User: A phenylalanine juts from the β-sheet of an acyl-CoA thioesterase from Bacillales, just where a minibinder lays its first helix.

Target: MENYRFPSDSKIVSTDQVLINDLNNYNTLFGGVLMKKIDNNATLSARRHARVKECVTASTDSVEFLYPITQSDSVCIESYVVYTGEKSMEIFCKVISEDMITAERKIAAVAFLTFV

Starting binder: SITRAQMRELLVELARLANASGSVDEFRTAMLDAVEEAYREYGGISEEEIARRIAELSADYDAAVAAAGPDATPEDVFDDVVDMVAANMGFIVN

A model of the two together, with the target as the first chain:
């Protein structure tokens, strides 16, 4: 086996509750609040992979909102490196909502970010 | 061969399929069909080689489901699917 690593080797997981102040007029989580959480989590994945104190987001390559996140949900953000270039890393981020009443879980969003 | 952009599209589709699948059995079928389609459209390999890679992927999936247990949902195995699809298609992290 060559000295390759699996995506899961850089996995960072965070879990938060949805706060009423973070909701829009439709009682769903503001996209900007979610993007901040995504960027923070993805930054840690990039740092874990490269073993550096700092790296910077070069781009948010895509974000797909798949399912709304509401006040009754918790938000779990998972991210890991899925591609490496010479001086860059691409991070996949998965946002999982769990309805705290019903226990139903959905992949609420996925995102791809490039760090340098 | 498969580009980074095509891999991103595949992973987004797999997330949609995981949400739409009511069981790991439904997700298995949907996931394998999606990867096979990606191979046919972008992979540049023979049908025989596609079949070989899909057989390997199906075995990997079955092992992940077995490890996750009898109550596993598609979401429970999704990260394993990302790892195994990336490896199957040659997207290995250095």
């Amino acid at each position: 086996m060559e000295n390759y690593r699996f995506p899961s080797d850089s996995k960072i997981v965070s879990t938060d509750q949805v706060l009423i102040n973070d909701l829009n007029n439709y009682n769903t989580l503001f996209g900007g609040v979610l993007m901040k959480k995504i960027d923070n989590n993805a930054t840690l994945s990039a740092r874990r992979h490269a073993r550096v104190k700092e790296c910077v987001t070069a781009s948010t390559d895509s974000v797909e909102f798949l399912y709304p996140i509401t006040q009754s949900d918790s938000v779990c953000i998972e991210s890991y490196v899925v591609y490496t270039g010479e001086k860059s890393m691409e991070i996949f981020c998965k946002v999982i909502s769990e309805d705290m009443i019903t226990a139903e879980r959905k992949i609420a969003a996925v995102a791809f970010l490039t760090f340098v | 061969s498969i580009t980074r952009a095509q891999m991103r599209e595949l992973l987004v589709e797999l997330a949609r399929l995981a949400n739409a699948s009511g069981s790991v059995d439904e997700f298995r079928t949907a996931m394998l069909d999606a990867v096979e389609e990606a191979y046919r459209e972008y992979g540049g390999i023979s049908e025989e080689e596609i079949a070989r890679r899909i057989a390997e992927l199906s075995a990997d999936y079955d092992a992940a489901v077995a490890a996750a247990g009898p109550d596993a949902t598609p979401e429970d195995v999704f990260d394993d699917v990302v790892d195994m699809v990336a490896a199957n298609m040659g997207f290995i992290v250095n």

How do they meet?

Expert: The structures are computed, so every effect on binding is a prediction, not a measurement. Binder helix 1 covers that phenylalanine, target F112, helix 4 crosses target Y80 and F92, and the tail reaches target R5. Mutations are always in the binder, and each candidate is compared with the parent sequence, the best design so far.

User: What about R4Q/F78Y? R4 in helix 1 touches target Y83 and pairs with E90; F78 in helix 4 meets target F92, K94 and I107.

Expert: The pair is predicted to impair binding. Glutamine trades the salt bridge for a hydrogen bond, while tyrosine keeps the same neighbours. Either mutation could be responsible.

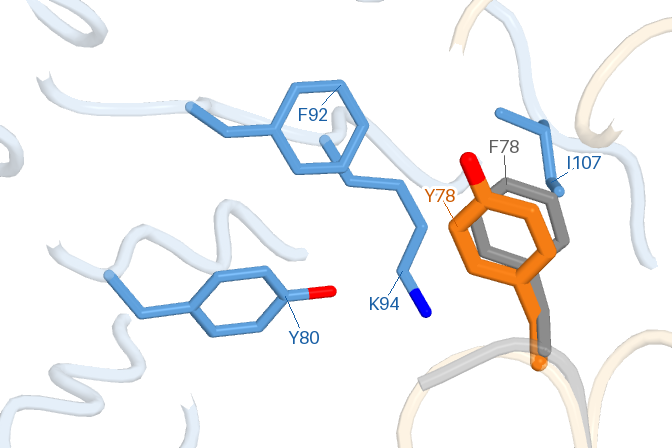
F78Y near target F92, K94 and I107, with the old side chain gray, the new one orange and target residues blue. Here and below, any dashes link polar atoms that lie close in one sampled model; the text counts only contacts that most of the models share.

User: And D79M/D83L in helix 4? D79 pairs with target K11 and K94, and D83 hydrogen-bonds to target S8.

Expert: Predicted affinity is about the same. Methionine rests against target Y80 and F92, and leucine against F6. Nonpolar contact may offset the lost polar bonds.

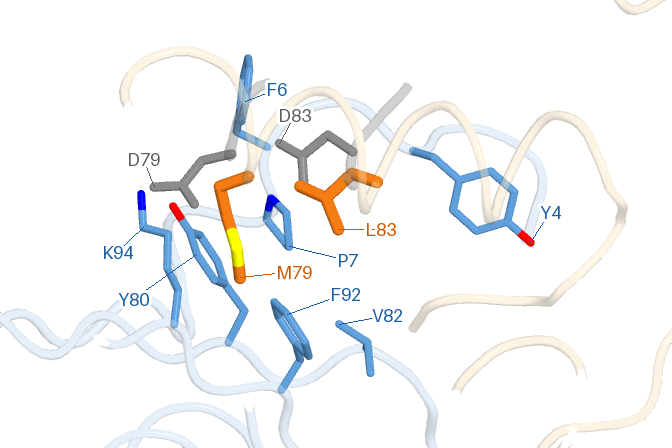
D79M/D83L beside target F6, Y80 and F92.

User: How does F78Y/N94Y fare? Besides that same ring change, it replaces terminal N94, which makes backbone hydrogen bonds with target R5 and H49.

Expert: The predicted effect is neutral. Binder Y94 leans on target H49 without those bonds, and Y78 retains its partners. The added hydroxyl at 78 seems tolerable here.

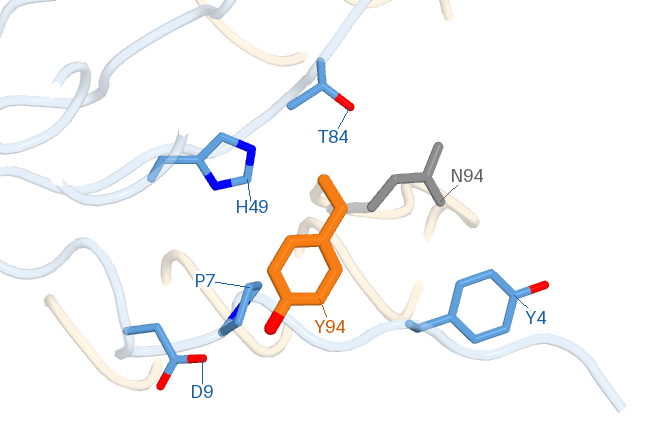
N94Y near target Y4, H49 and T84.

User: L11 in helix 1 touches target F112, and D83 meets target P7 and S8. What does L11S/D83F do?

Expert: The modelled interface is about as good as before. The binder shifts, serine still reaches target F112, and phenylalanine covers F6 and P7, possibly compensating for the smaller residue at 11.

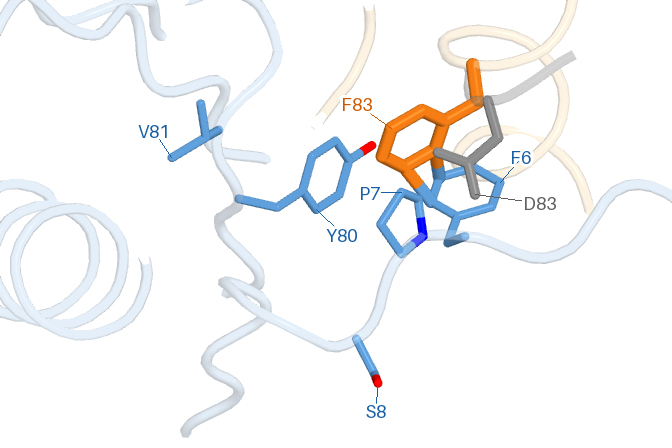
D83F beside target F6, P7 and S8.

User: What about N94L alone, at the terminus bonded to target R5 and H49?

Expert: Little change in binding is expected. Leucine touches target Y4, with backbone bonds to H49 and T84, so the terminus apparently swaps comparable contacts.

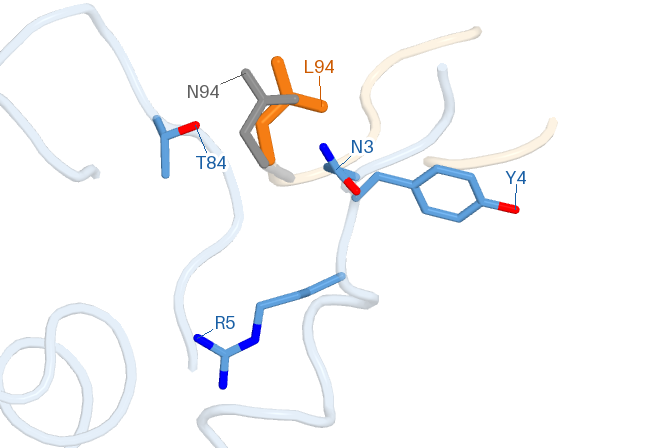
N94L near target Y4, R5 and T84.

User: And R8N/D83E? R8 in helix 1 forms salt bridges with target D61 and E90, while D83 bonds to target S8.

Expert: Predicted binding holds roughly steady. Asparagine hydrogen-bonds to target E90 and touches F112; glutamate lies against F6 and P7. The salt bridges appear replaceable in this combination.

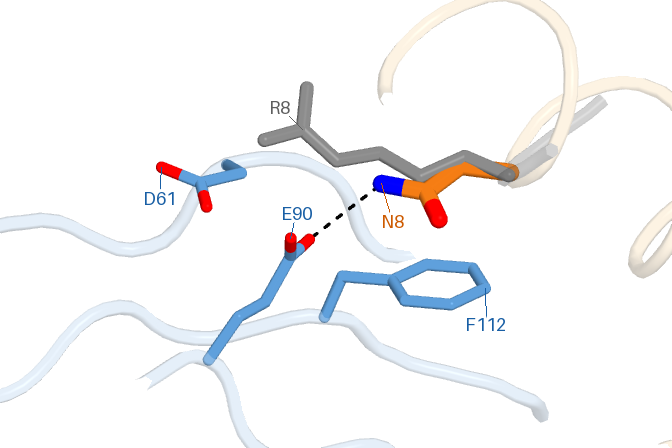
R8N among target D61, E90 and F112.

User: L11I/R16E changes helix 1, where L11 meets target F112 and R16 pairs with target E64. What follows?

Expert: The predicted effect is negligible. Isoleucine adds target F92, while glutamate loses the salt bridge but stays against L66. Gain and loss may cancel.

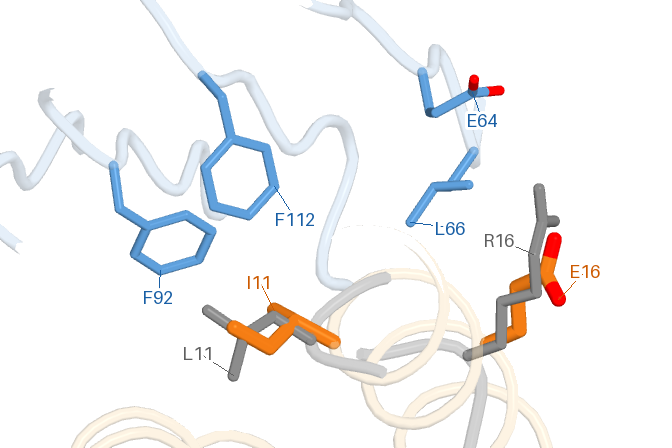
L11I/R16E facing target E64, L66, F92 and F112.

User: Does N94M matter, given asparagine's backbone bonds to target R5 and H49?

Expert: It is expected neither to help nor to hurt. Methionine loses both and touches target Y4, suggesting that this terminal position is permissive.

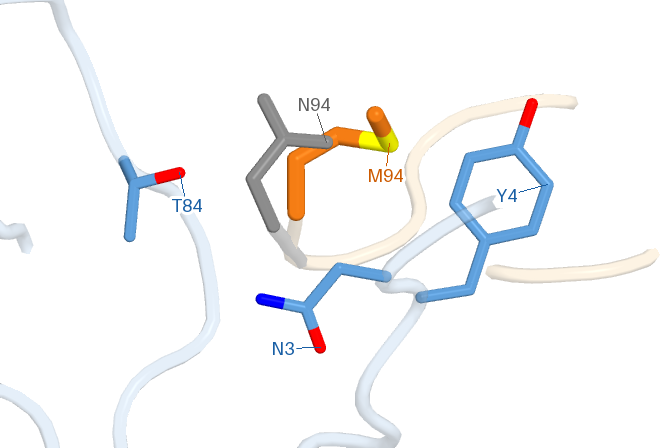
N94M near target N3, Y4 and T84.

User: What of R4Y/D79W, replacing the partners of target E90 and of target K11 and K94?

Expert: The modelled interface deteriorates. Tyrosine contacts target Y4, V82, Y83 and E90; tryptophan contacts E78, Y80, F92 and K94. The binder shifts, and its D83 loses the bond to target S8. Accommodating both rings may cost more than they contribute.

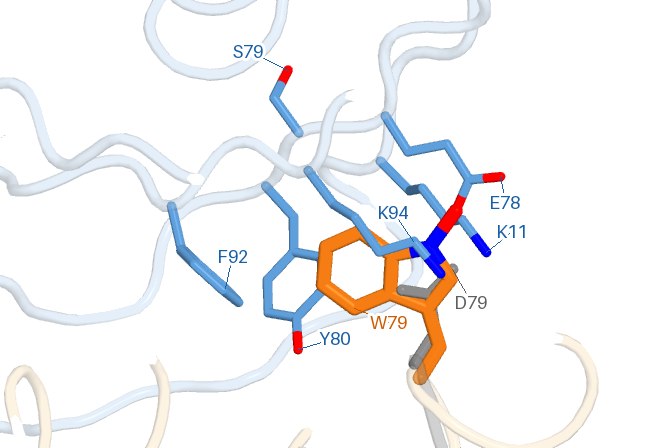
D79W among target E78, Y80, F92 and K94.

User: And R8L/L11Y? Both original residues touch target F112, and R8 also bridges target D61 and E90.

Expert: Predicted affinity is lower. Leucine keeps only target F112, while tyrosine meets target V82 and F112. Unlike the earlier asparagine, leucine offers the acids no polar partner, which may matter, as may the bulk at 11.

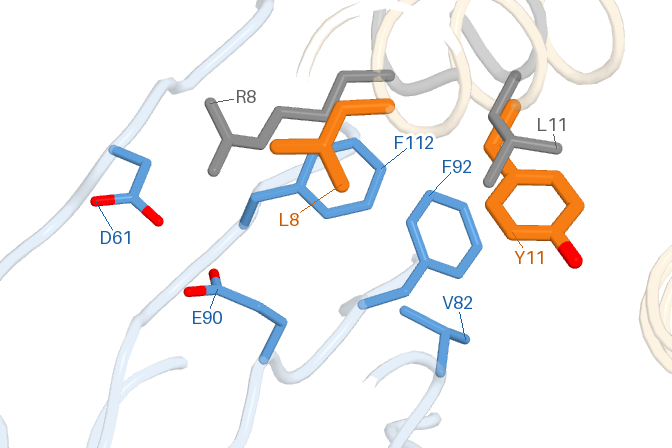
R8L/L11Y near target D61, V82, E90 and F112.

User: How about D79Y/V93D? D79 pairs with the target lysines, and V93 in the tail contacts target R5, P7, V81 and V82.

Expert: Predicted binding is essentially unchanged. Tyrosine hydrogen-bonds to the backbone of target C76 and K94, perhaps balancing the aspartate, which touches only F6. The starting design remains the parent sequence.

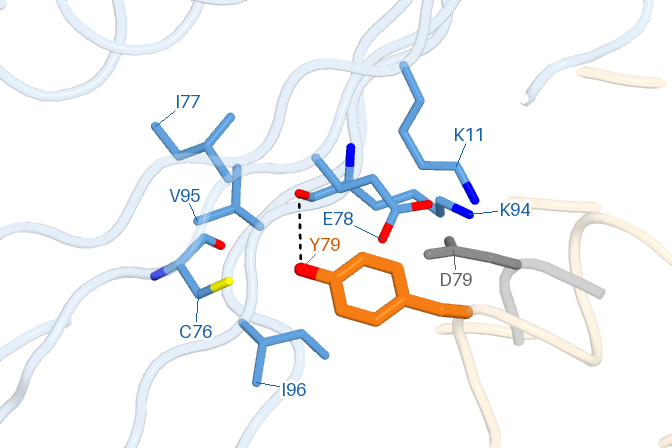
D79Y beside target C76, E78, K94 and I96.

User: V12 in helix 1 sits against target E64 and F112. What does V12T do?

Expert: It is predicted to improve binding greatly and joins the parent sequence. Threonine touches target E64 and V110, binder M7 gains target V82 and Y83, and binder V82 gains target P7. A similarly sized but more polar residue may suit this spot beside an acid and let the helices settle, though no new hydrogen bond explains the gain.

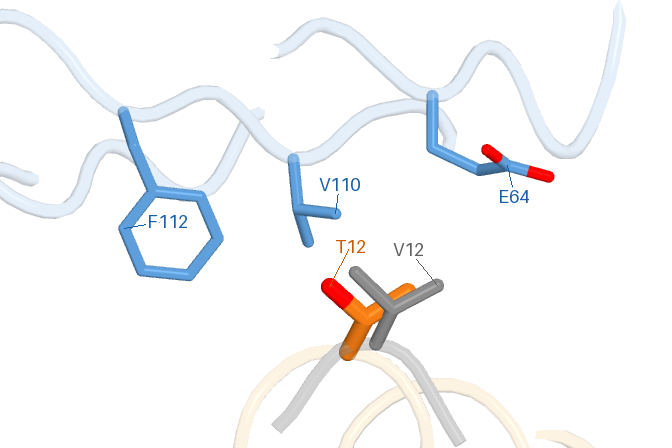
V12T among target E64, V110 and F112.

User: And A18Q/D60Y? A18 in helix 1 only grazes target I107; D60 in helix 3 has no consistent partner on the target.

Expert: The predicted effect is positive, and both carry forward. Glutamine lies against target I107, although binder F78 loses that contact and T12 loses target E64. Tyrosine stays uninvolved. Glutamine's longer reach is a plausible cause, but neither mutation is tested alone.

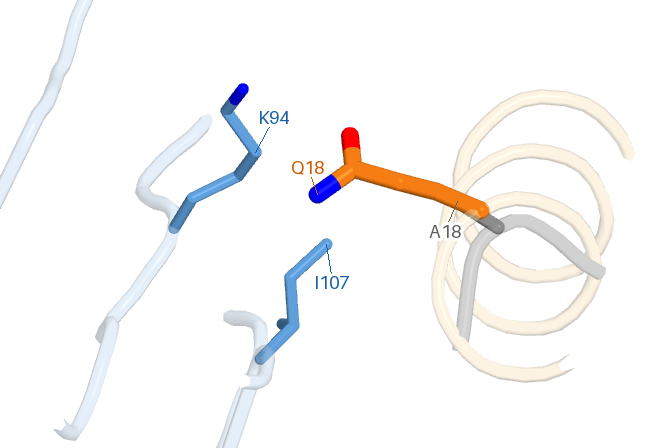
A18Q beside target K94 and I107.

User: What about R4E/I92P? R4 now pairs with target D61 and E90, and I92 in the tail touches target P7, V81 and V82.

Expert: The modelled interface improves, making this candidate the parent sequence. Proline meets target Y83 and forms a backbone bond with T84. Glutamate keeps target Y83 but sits near the like-charged E90, and binder I2 gains a backbone bond to Y83. A stiffer, repositioned tail may outweigh the repulsion, though the contributions cannot be separated.

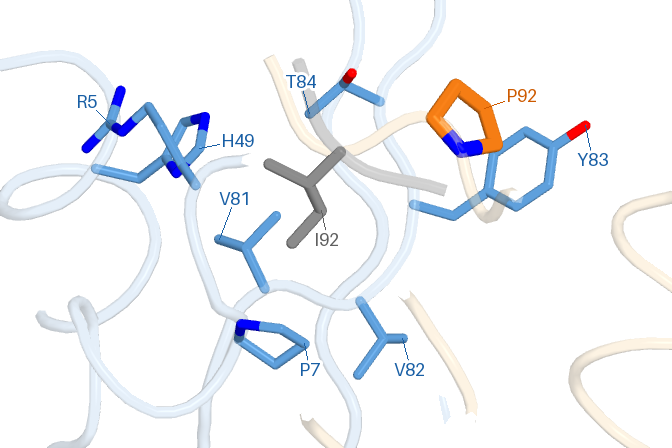
I92P near target P7, V82, Y83 and T84.

User: A87 in helix 4 touches target Y4. How does A87G fare?

Expert: It is expected to hurt. The contact disappears along with the methyl group, and glycine probably loosens the helix too.

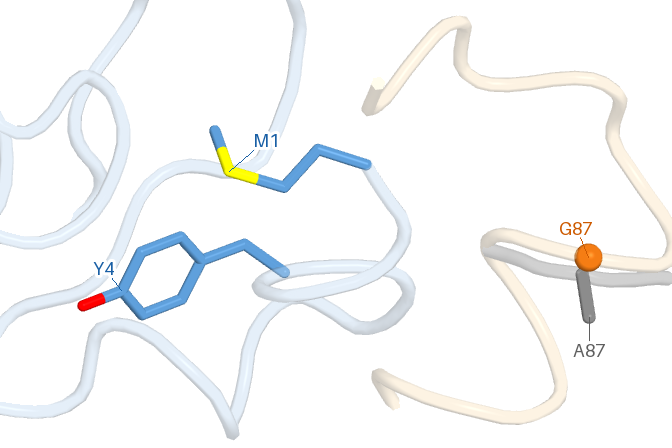
A87G near target M1 and Y4.

User: And I2V/L11A? I2 in the opening loop bonds to target Y83, while L11 now touches target V82, F92 and F112.

Expert: The predicted effect is negative. Valine preserves the backbone bond, but alanine loses target V82. Serine was tolerated at 11 before that contact existed, so size may matter more in this parent sequence; I2V could also contribute.

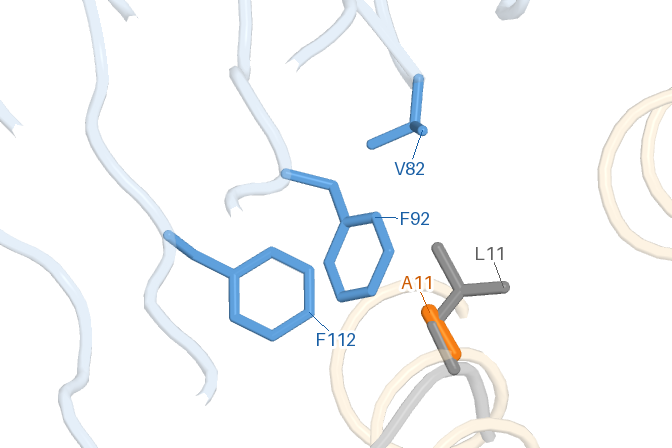
L11A facing target V82, F92 and F112.

User: What does R16S/A86M do? R16 pairs with target E64, and A86 in helix 4 touches target P7.

Expert: It is predicted to impair binding. Serine merely brushes target L66, methionine adds target V82, and binder M7 and L11 lose target F112 and F92, respectively. Since the R16E candidate tolerated losing the salt bridge, crowding by methionine is plausible but unproven.

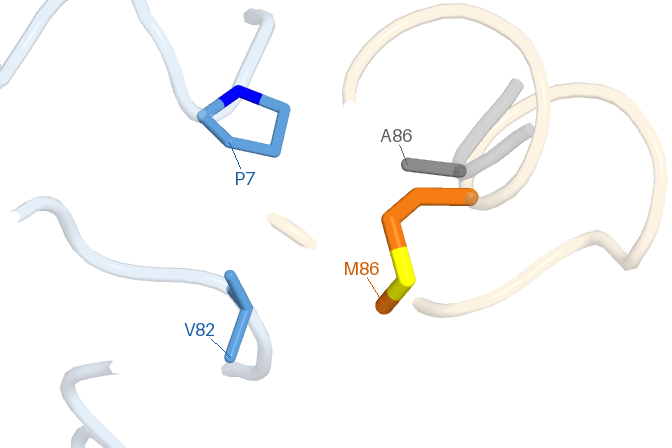
A86M beside target P7 and V82.

User: G90, in the loop after helix 4, makes no lasting target contact. What about G90Y?

Expert: Predicted affinity is much lower. Tyrosine reaches target T84, but binder M7 loses target Y83, E90 and F112. Glycine probably allows a compact turn that leaves room for helix 1.

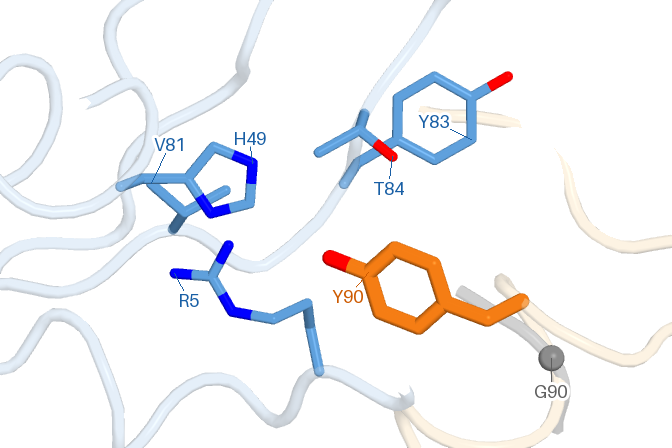
G90Y near target Y83 and T84, with the old binder laid onto the new pose.

User: And P92L, where proline contacts target Y83 and bonds with T84?

Expert: The modelled interface deteriorates. Leucine touches target F6, P7, V82 and Y83, but the backbone bonds from binder positions 92 and 94 vanish. This single mutation supports the idea that proline shapes the tail for bonding.

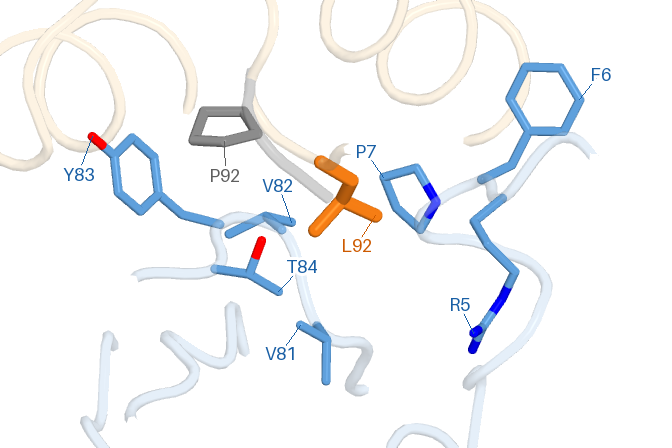
P92L among target F6, P7, V82, Y83 and T84.

User: Which design comes out best overall?

Expert: The one carrying R4E/V12T/A18Q/D60Y/I92P, which has a confidently modelled interface and is predicted to bind far better than the start.

Its sequence: SITEAQMRELLTELARLQNASGSVDEFRTAMLDAVEEAYREYGGISEEEIARRIAELSAYYDAAVAAAGPDATPEDVFDDVVDMVAANMGFPVN

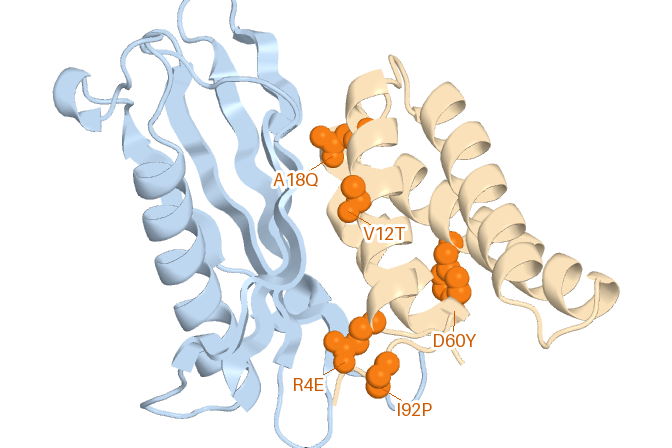
The final complex, with the target pale blue, the binder pale orange and side chains differing from the start as orange spheres.

User: What does this target want from a binder?

Expert: The predictions favor nonpolar M7 and L11 on helix 1, covering target V82 and F112, with threonine at 12 as the clearest single gain. Polar residues flank them: binder R8 meets target D61 and E90, R16 meets E64, and Q18 and N19 reach K94 and I107. On helix 4, they favor an aromatic at 78 against target F92 and alanines at 86 and 87, while 79 and 83 accept varied chemistry. In the tail, they favor glycine at 90 and proline at 92, with backbone bonds to target T84; position 94 is permissive. Binder E4 and Y60 have no independently shown benefit.

The changes to avoid are a bulky ring at 90, glycine at 87 and leucine in place of proline at 92. Paired mutations also cast doubt on large rings at 4 and 79 together, leucine at 8 with tyrosine at 11, alanine at 11, and methionine at 86.